Our target was the IIB subunit of a Bacillota galactitol transporter, part of the bacterial phosphotransferase system (PTS). The site combined helices and loops, and the binder was a 119-residue nanobody, numbered here sequentially.

Target: MKRIMIICGAGHATSTVVRTKVESWLKKEGLTNEVEVMQSSISAQTKDIAEGKYDIVISTTQVPESIKDKVIMGLGLLTGFGTEQVFAQVKERLGK

Starting nanobody: QLQLVESGGGLVQPGGSLRLSCEASGFTFIDYHLGWYRQAPGKQRELVAFIDDEGATFYADSVKGRFTISRDNAKNTVYLQMNSLRPEDTAIYYCAALYVEGVHVYHYWGKGTPVTVSS

Structure prediction before any mutation:
Amino acid sequence: MKRIMIICGAGHATSTVVRTKVESWLKKEGLTNEVEVMQSSISAQTKDIAEGKYDIVISTTQVPESIKDKVIMGLGLLTGFGTEQVFAQVKERLGK
Amino acid sequence: QLQLVESGGGLVQPGGSLRLSCEASGFTFIDYHLGWYRQAPGKQRELVAFIDDEGATFYADSVKGRFTISRDNAKNTVYLQMNSLRPEDTAIYYCAALYVEGVHVYHYWGKGTPVTVSS
């Protein structure tokens, strides 16, 4: 079971939209039984992300430089610009 | 009716600065996420900077450290301070407002303000 963590700043509204779009995409790709989707804040998760505890991390907010290489910047899923690039990165990291 | 009006664009030399403003009307501004996007000739429109309803910001890698987005909720205005401008920043700059209700996202756009960076 692969784990996708979706992180946000203090509020959750933007990451909830992003989570819904990720879940819809997973259903379209036939991956819903292979992936668990979680949602949290950047402040709660920075250490665990740095330690590599998630298979995929998608953020709707800027992240510390220390974890930048581990994070897909996913604001495009909210705004509609760059959606294909986000999902291409997710698919690559799932080995699909 | 919701309206977004950009201003502050123009011609500037490389290394110069501009401040874009986007004045909003017809909605409860504090409930909206705001963003600046740009479209250069022959290129796709891209996100430049984003600020959510709580003030958290996001920047495209190409503008980090040079551009600053801010909002003034008392004036219903979102700003983009653009410093250290480069010819590659030449584009039409668009203001956008996003409203999130449950899982739905509603998008509203300004008409754009042109920025030209050249000698």
């Amino acid at each position: 079971m692969k784990r996708i963590m979706i992180i946000c700043g203090a509020g959750h509204a933007t990451s909830t939209v992003v989570r819904t779009k990720v879940e819809s995409w997973l259903k379209k790709e036939g991956l819903t039984n292979e992936v668990e989707v979680m949602q949290s804040s950047i402040s709660a998760q920075t250490k665990d992300i740095a330690e590599g505890k998630y298979d995929i991390v998608i953020s709707t907010t800027q992240v510390p430089e220390s974890i930048k290489d581990k994070v897909i910047m996913g604001l495009g899923l909210l705004t509609g610009f760059g959606t294909e690039q986000v999902f291409a990165q997710v698919k690559e990291r799932l080995g699909k | 009716q919701l309206q977004l009006v950009e201003s502050g664009g123009g011609l500037v030399q490389p290394g110069g600065s501009l401040r874009l403003s986007c004045e909003a009307s017809g909605f409860t501004f504090i409930d909206y996420h705001l963003g600046w996007y740009r479209q250069a000739p022959g290129k796709q429109r891209e996100l430049v900077a984003f600020i959510d309803d709580e003030g958290a910001t996001f920047y495209a890698d190409s503008v980090k450290g040079r551009f600053t987005i801010s909002r003034d909720n008392a004036k219903n205005t979102v700003y983009l301070q653009m410093n250290s401008l480069r010819p590659e920043d030449t584009a039409i700059y668009y203001c956008a407002a996003l409203y999130v209700e449950g899982v739905h996202v509603y998008h509203y756009w300004g008409k754009g303000t042109p920025v030209t960076v050249s000698s």

The nanobody's CDR2 and framework lay against target Q62, M73, L75 and F81, while CDR3 reached target V17, T20, L78 and T79. Nothing was measured; every structure and outcome was computed.

## Variant 1

We began with H33Y, F58N and V105W in the binder. H33 had touched target T14, F58 target M73 and L75, and V105 target V17 and L78. The trio merited a look because it impaired predicted binding. No reliable pose emerged to explain why.

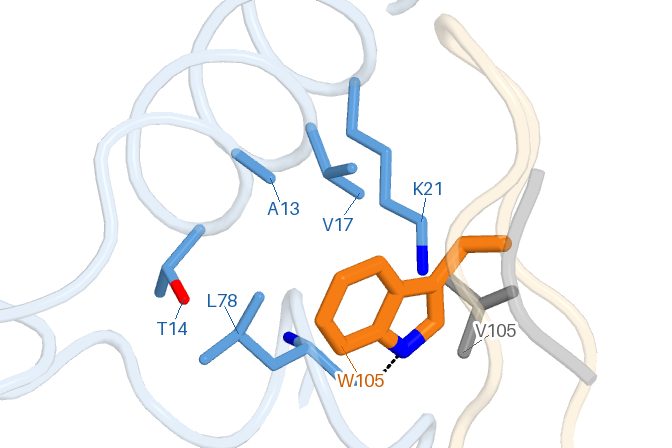
V105W near target T14, V17 and L78, with the old side chain gray, the new orange and target residues blue. Only one of the repeated predictions is pictured each time, with dashes for its possible hydrogen bonds; only those that persist from model to model count as bonds in the text.

## Variant 2

Next came F29I, A56D and F58H. F29 had no lasting contact, A56 grazed target T61, and F58 rested on target M73 and L75. For this variant, predicted affinity held steady. H58 kept both contacts and hydrogen-bonded to target Q62, so a polar ring seemed tolerable.

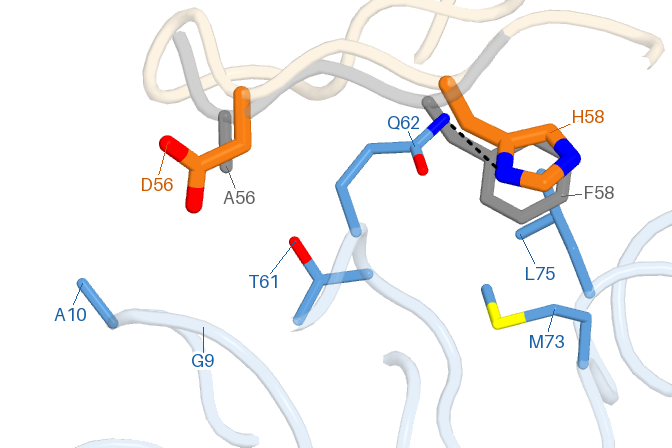
F58H and A56D near target A10, T61, Q62, M73 and L75.

## Variant 3

A56D alone replaced the alanine grazing target T61. If this edit were made, the model suggested, binding would be about the same. D56 hydrogen-bonded to the backbone of target A10, perhaps only repaying the cost of shedding water.

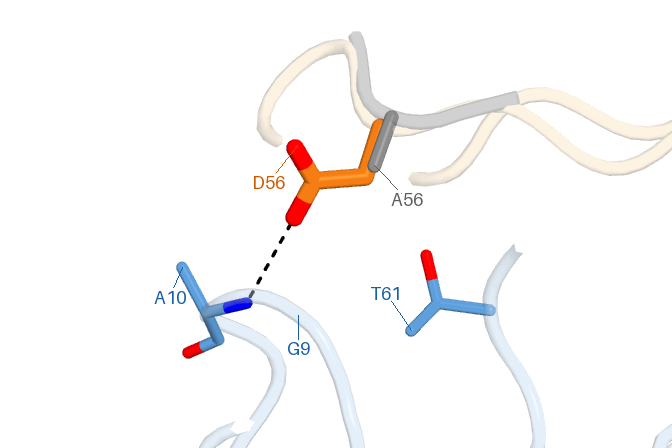
A56D near target G9, A10 and T61.

## Variant 4

F50V, F58V and Y59M removed three rings. F50 had contacted target L75, L78 and T79, F58 target M73 and L75, and Y59's backbone had hydrogen-bonded to target Q62. The computed verdict was weaker binding. The pose was uncertain, but lost hydrophobic surface was a plausible cause.

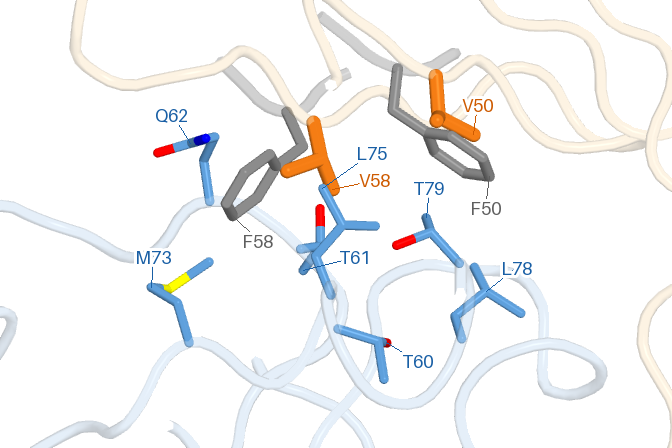
F58V and F50V near target Q62, M73, L75 and L78.

## Variant 5

F50L came with E54Y and T57S. F50 had covered target L75, L78 and T79, E54 had hydrogen-bonded to target G11's backbone, and T57 had brushed target T61 and Q62. Predicted affinity was flagged as down. No dependable pose resulted; possibly leucine could not replace a flat ring.

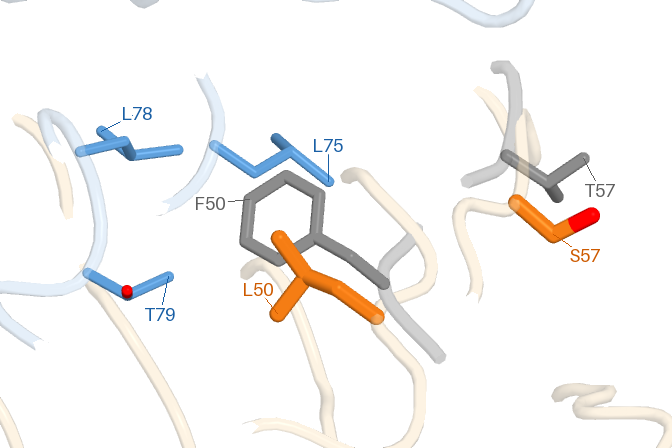
F50L and T57S with target L75, L78 and T79.

## Variant 6

F50T and T57N changed the ring on target L75, L78 and T79 and the threonine near target T61 and Q62. Modelled affinity seemed lower than the running best's. Placement was unresolved, though a small polar residue would probably cover those leucines poorly.

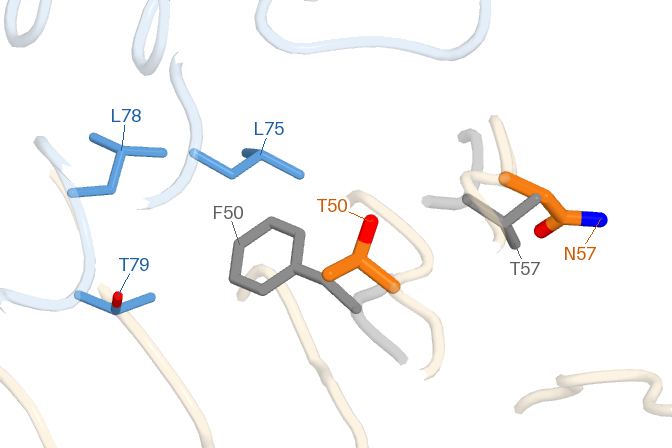
F50T and T57N with target L75, L78 and T79.

## Variant 7

F50V and Y59L altered that same ring and the residue whose backbone bonded to target Q62. The pair deserved attention because it impaired predicted binding. Again there was no trustworthy pose. Losing F50 was the common suspect, although these variants had not isolated it.

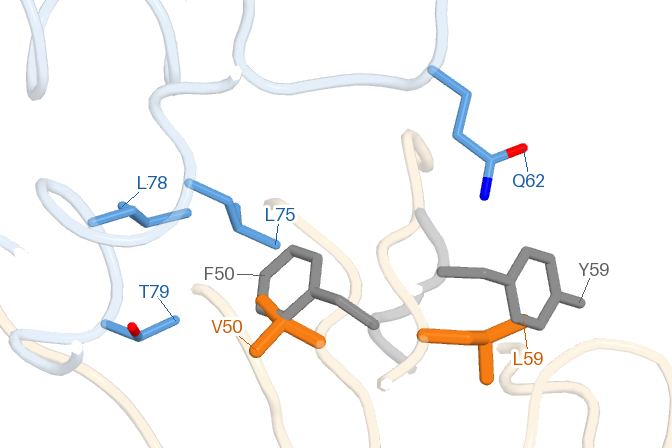
F50V and Y59L near target Q62, L75, L78 and T79.

## Variant 8

V100I enlarged a CDR3 residue that skimmed target A13, V17 and L78. For this variant, computed affinity stayed about level. I100 settled against all three and target T14, but binder H33 lost T14 and binder F50 lost target T79, possibly cancelling the gain.

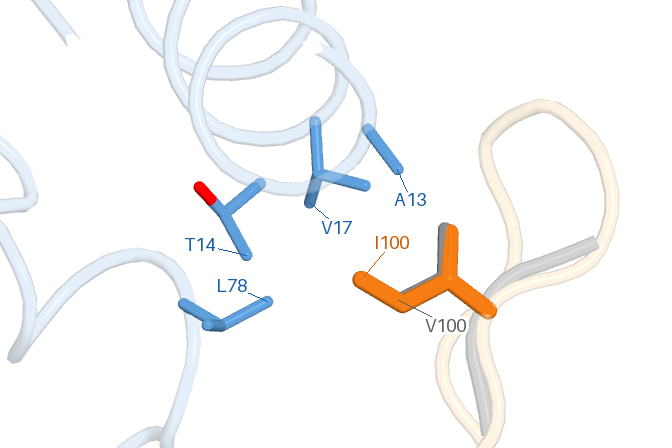
V100I near target A13, T14, V17 and L78.

## Variant 9

A56D, F58V and H107Q came together. A56 had grazed target T61, F58 had met target M73 and L75, and H107 target T79. With these edits, binding would probably improve, the model said, and all three entered the running best.

V58 nestled against target T61, Q62 and L75, D56 bonded to target A10's backbone, and Q107 brushed target T79 and F81. Binder V100 gained target A13, while E54 lost its bond to target G11. Since A56D alone had been neutral, the gain likely involved the other edits.

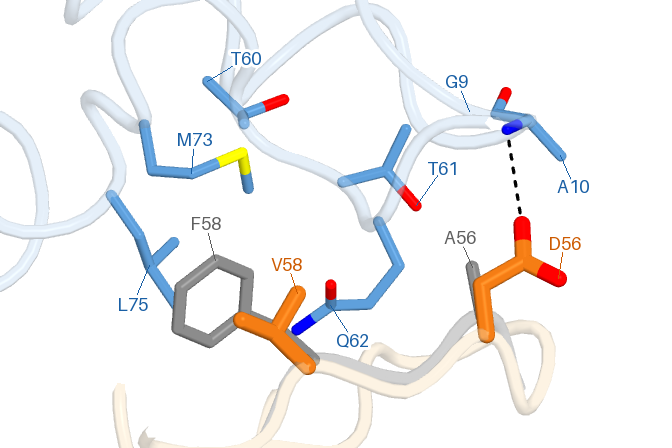
F58V and A56D near target A10, T61, Q62 and L75.

## Variant 10

Y59H and V103L followed. Y59's backbone had bonded to target Q62, and V103 had touched target T20. The predicted verdict was stronger binding, and both edits were kept. Both contacts persisted, and binder K64 formed a salt bridge with target E65. That bridge, or leucine's longer reach, may have helped.

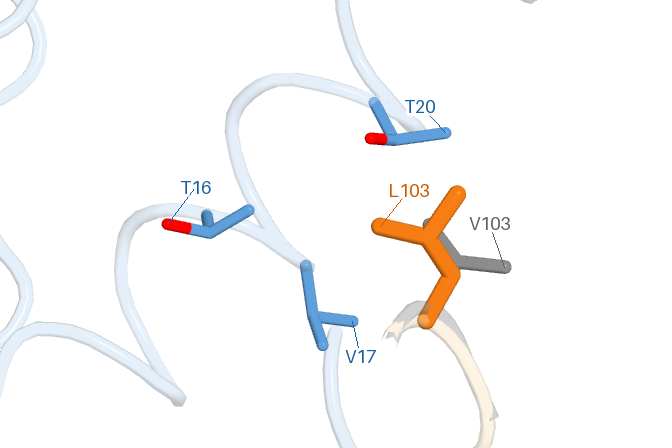
V103L near target T16, V17 and T20.

## Variant 11

F50R alone replaced the ring lying on target L75 and L78. Predicted affinity registered a steep drop. No credible pose remained, probably because a charged side chain was costly to bury against two leucines.

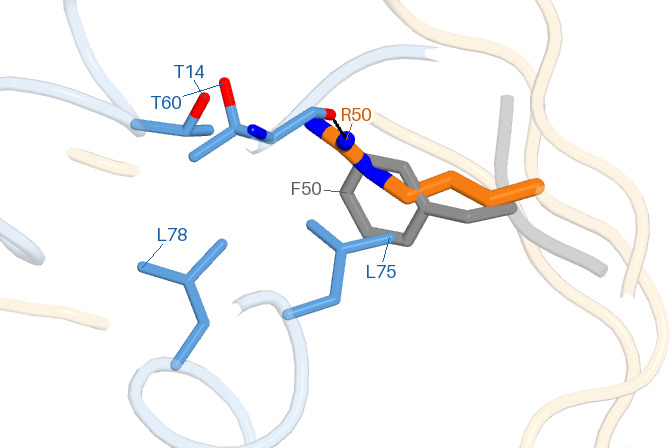
F50R near target T14, T60, L75 and L78.

## Variant 12

H59Y, L103V and Q107H restored starting residues at positions touching target Q62, T20 and T79, respectively. Computed affinity appeared lower than the running best's. H107 gained a bond to target T79's backbone, but binder K64 exchanged its salt bridge for a position near the like-charged target K68. Binder L47 and W109 also lost contacts, and these losses perhaps outweighed the bond.

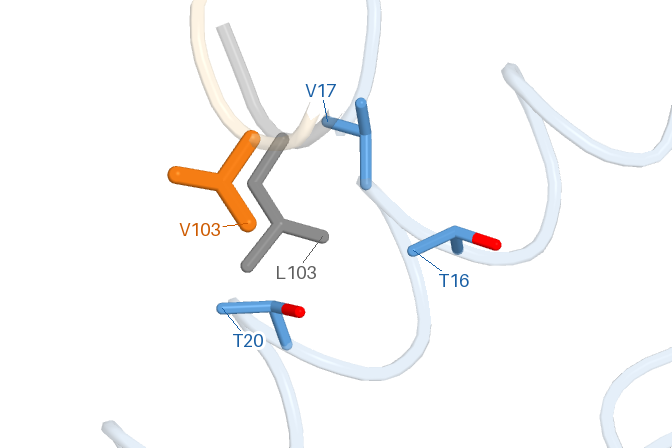
L103V near target T16, V17 and T20.

## Variant 13

V100I returned, with the valine now resting on target A13. The edit was worth a look because it improved predicted binding, and it was carried forward. I100 spanned target A13, T14 and V17, and binder F50 also reached T14. The extra carbon apparently filled space along the helix, a benefit that depended on the intervening edits.

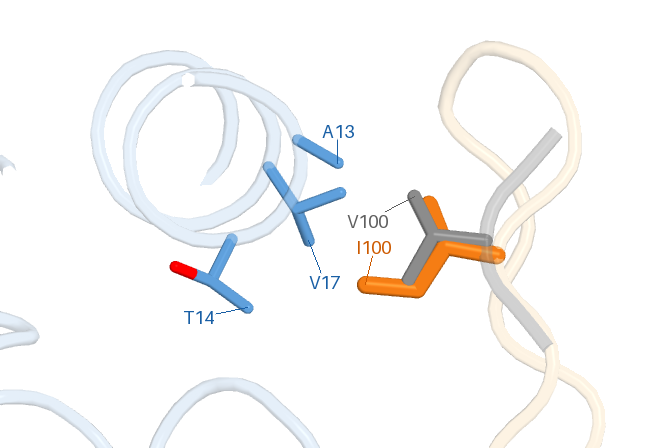
V100I near target A13, T14 and V17.

## Variant 14

T57L, V58I and I100F all added bulk. T57 had grazed target Q62, V58 had met target T61, Q62, M73 and L75, and I100 target A13, T14 and V17. For this variant, predicted affinity declined. I58 added target T60 and F100 added target L78, so the contacts did not explain the decline.

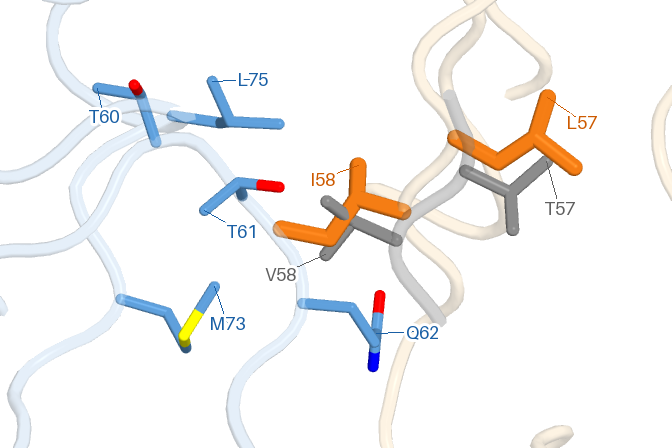
V58I and T57L near target T60, T61, Q62 and M73.

## Variant 15

Then came F50E, D56L and L98D. F50 had touched target T14, L75 and L78, D56 had skimmed target G9 and A10, and L98 had met target L78 and T79. If these edits were made, binding would be expected to suffer severely. The pose was undetermined; two carboxylates facing a largely hydrophobic patch were the likely trouble.

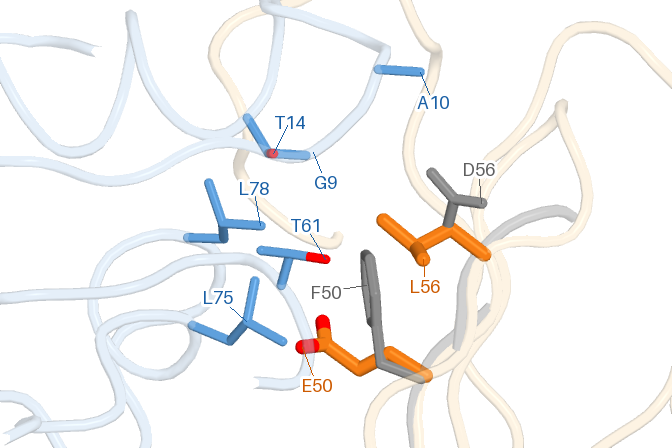
F50E and D56L, laid onto the earlier design's pose, near target A10, T14, L75 and L78.

## Variant 16

V58N came with V105I and Q107H. V58 had sat among target T61, Q62, M73 and L75, V105 had touched target V17, and Q107 had bonded to target T79's backbone. The modelled verdict was much weaker binding. N58 lost target T61 and M73, and H107 touched T79 without the bond. These losses plausibly outweighed I105's new contact with target L78.

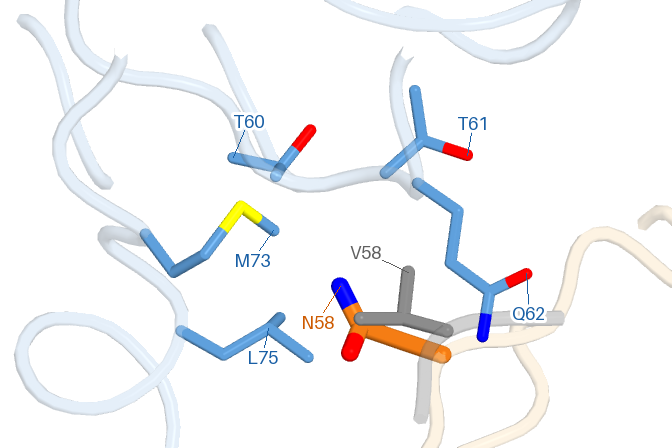
V58N near target T61, Q62, M73 and L75.

## Variant 17

V58N was next combined with I100V and E101D. V58 had occupied the same niche, I100 had covered target A13, T14 and V17, and E101 had no stable partner. Predicted affinity was flagged as sharply down. N58 again lost target T61 and M73, V100 kept only target A13, and binder Q107 lost its hydrogen bond. Poorer packing at both 58 and 100 probably contributed.

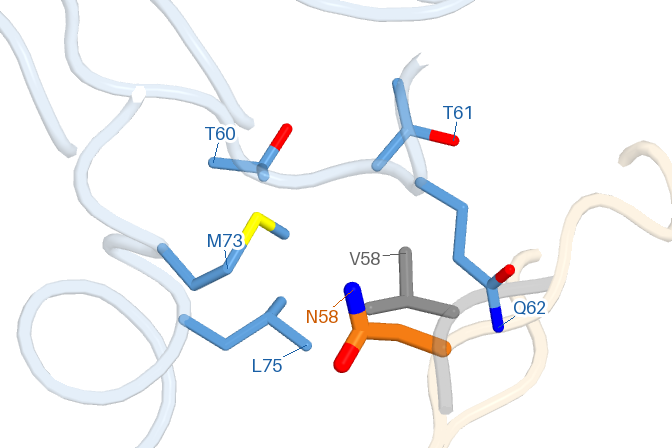
V58N beside target T60, T61, Q62, M73 and L75.

## Variant 18

I100W alone replaced the isoleucine on target A13, T14 and V17. Computed affinity seemed far below the running best's. The model found no convincing pose, suggesting that the indole was too large for this space.

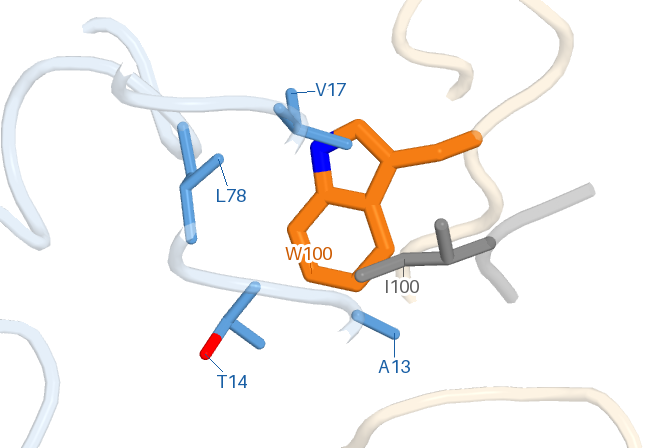
I100W near target A13, T14, V17 and L78.

## Variant 19

Here the edits were E54D, V58Q and L103W. E54 had brushed target A10 and G11, V58 had met target T61, Q62, M73 and L75, and L103 target T20. The set was notable for greatly impairing predicted binding. Q58 bonded to target T60's backbone but lost M73, while D54 and W103 kept their partners. Binder F50 lost target T14, and binder Q107 and W109 lost their hold on target T79, hinting at an unfavorable shift across the interface.

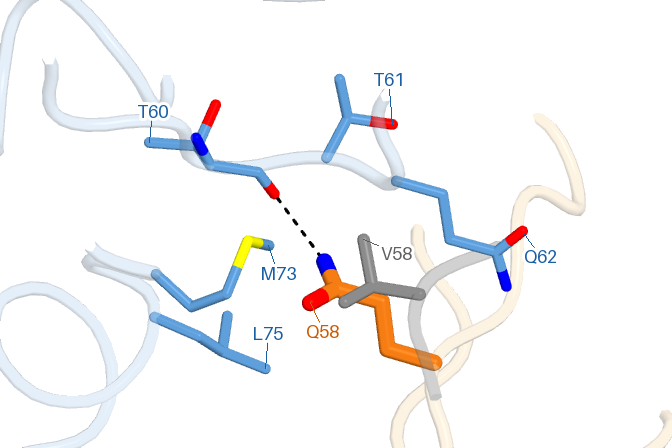
V58Q near target T60, T61, Q62, M73 and L75.

## The design and its lessons

The overall best was variant 13, carrying A56D, F58V, Y59H, V100I, V103L and H107Q. It was predicted to bind far better than the start, with moderate confidence in its interface.

Final sequence: QLQLVESGGGLVQPGGSLRLSCEASGFTFIDYHLGWYRQAPGKQRELVAFIDDEGDTVHADSVKGRFTISRDNAKNTVYLQMNSLRPEDTAIYYCAALYIEGLHVYQYWGKGTPVTVSS

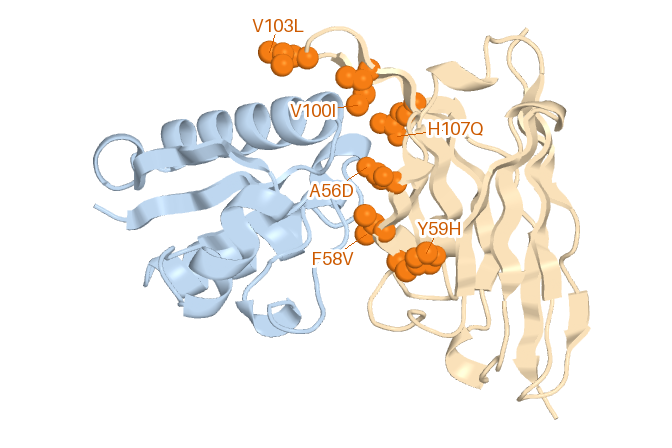
The final complex, with the target pale blue, the binder pale orange and side chains changed from the start as orange spheres.

So what did this target want? The predictions favored a hydrophobic center, with binder F50 and L98 covering target L75, L78 and T79. They favored a compact nonpolar valine at binder 58, against target T61, Q62, M73 and L75, and a midsized isoleucine at binder 100, along target A13, T14 and V17.

Around that center, the preferred design placed binder L103 on target T20, V105 on target V17, and framework Y37, R45, L47 and W109 over target L75, T79 and F81. Its polar links ran from binder H59's backbone to target Q62, Q107 to target T79's backbone, and K64 to target E65.

The predictions argued against replacing F50, especially with a charge, and against tryptophan at 100. Less directly, since other edits came along, they disfavored asparagine or glutamine at 58. An added contact or hydrogen bond was not enough by itself; it had to suit the rest of the interface.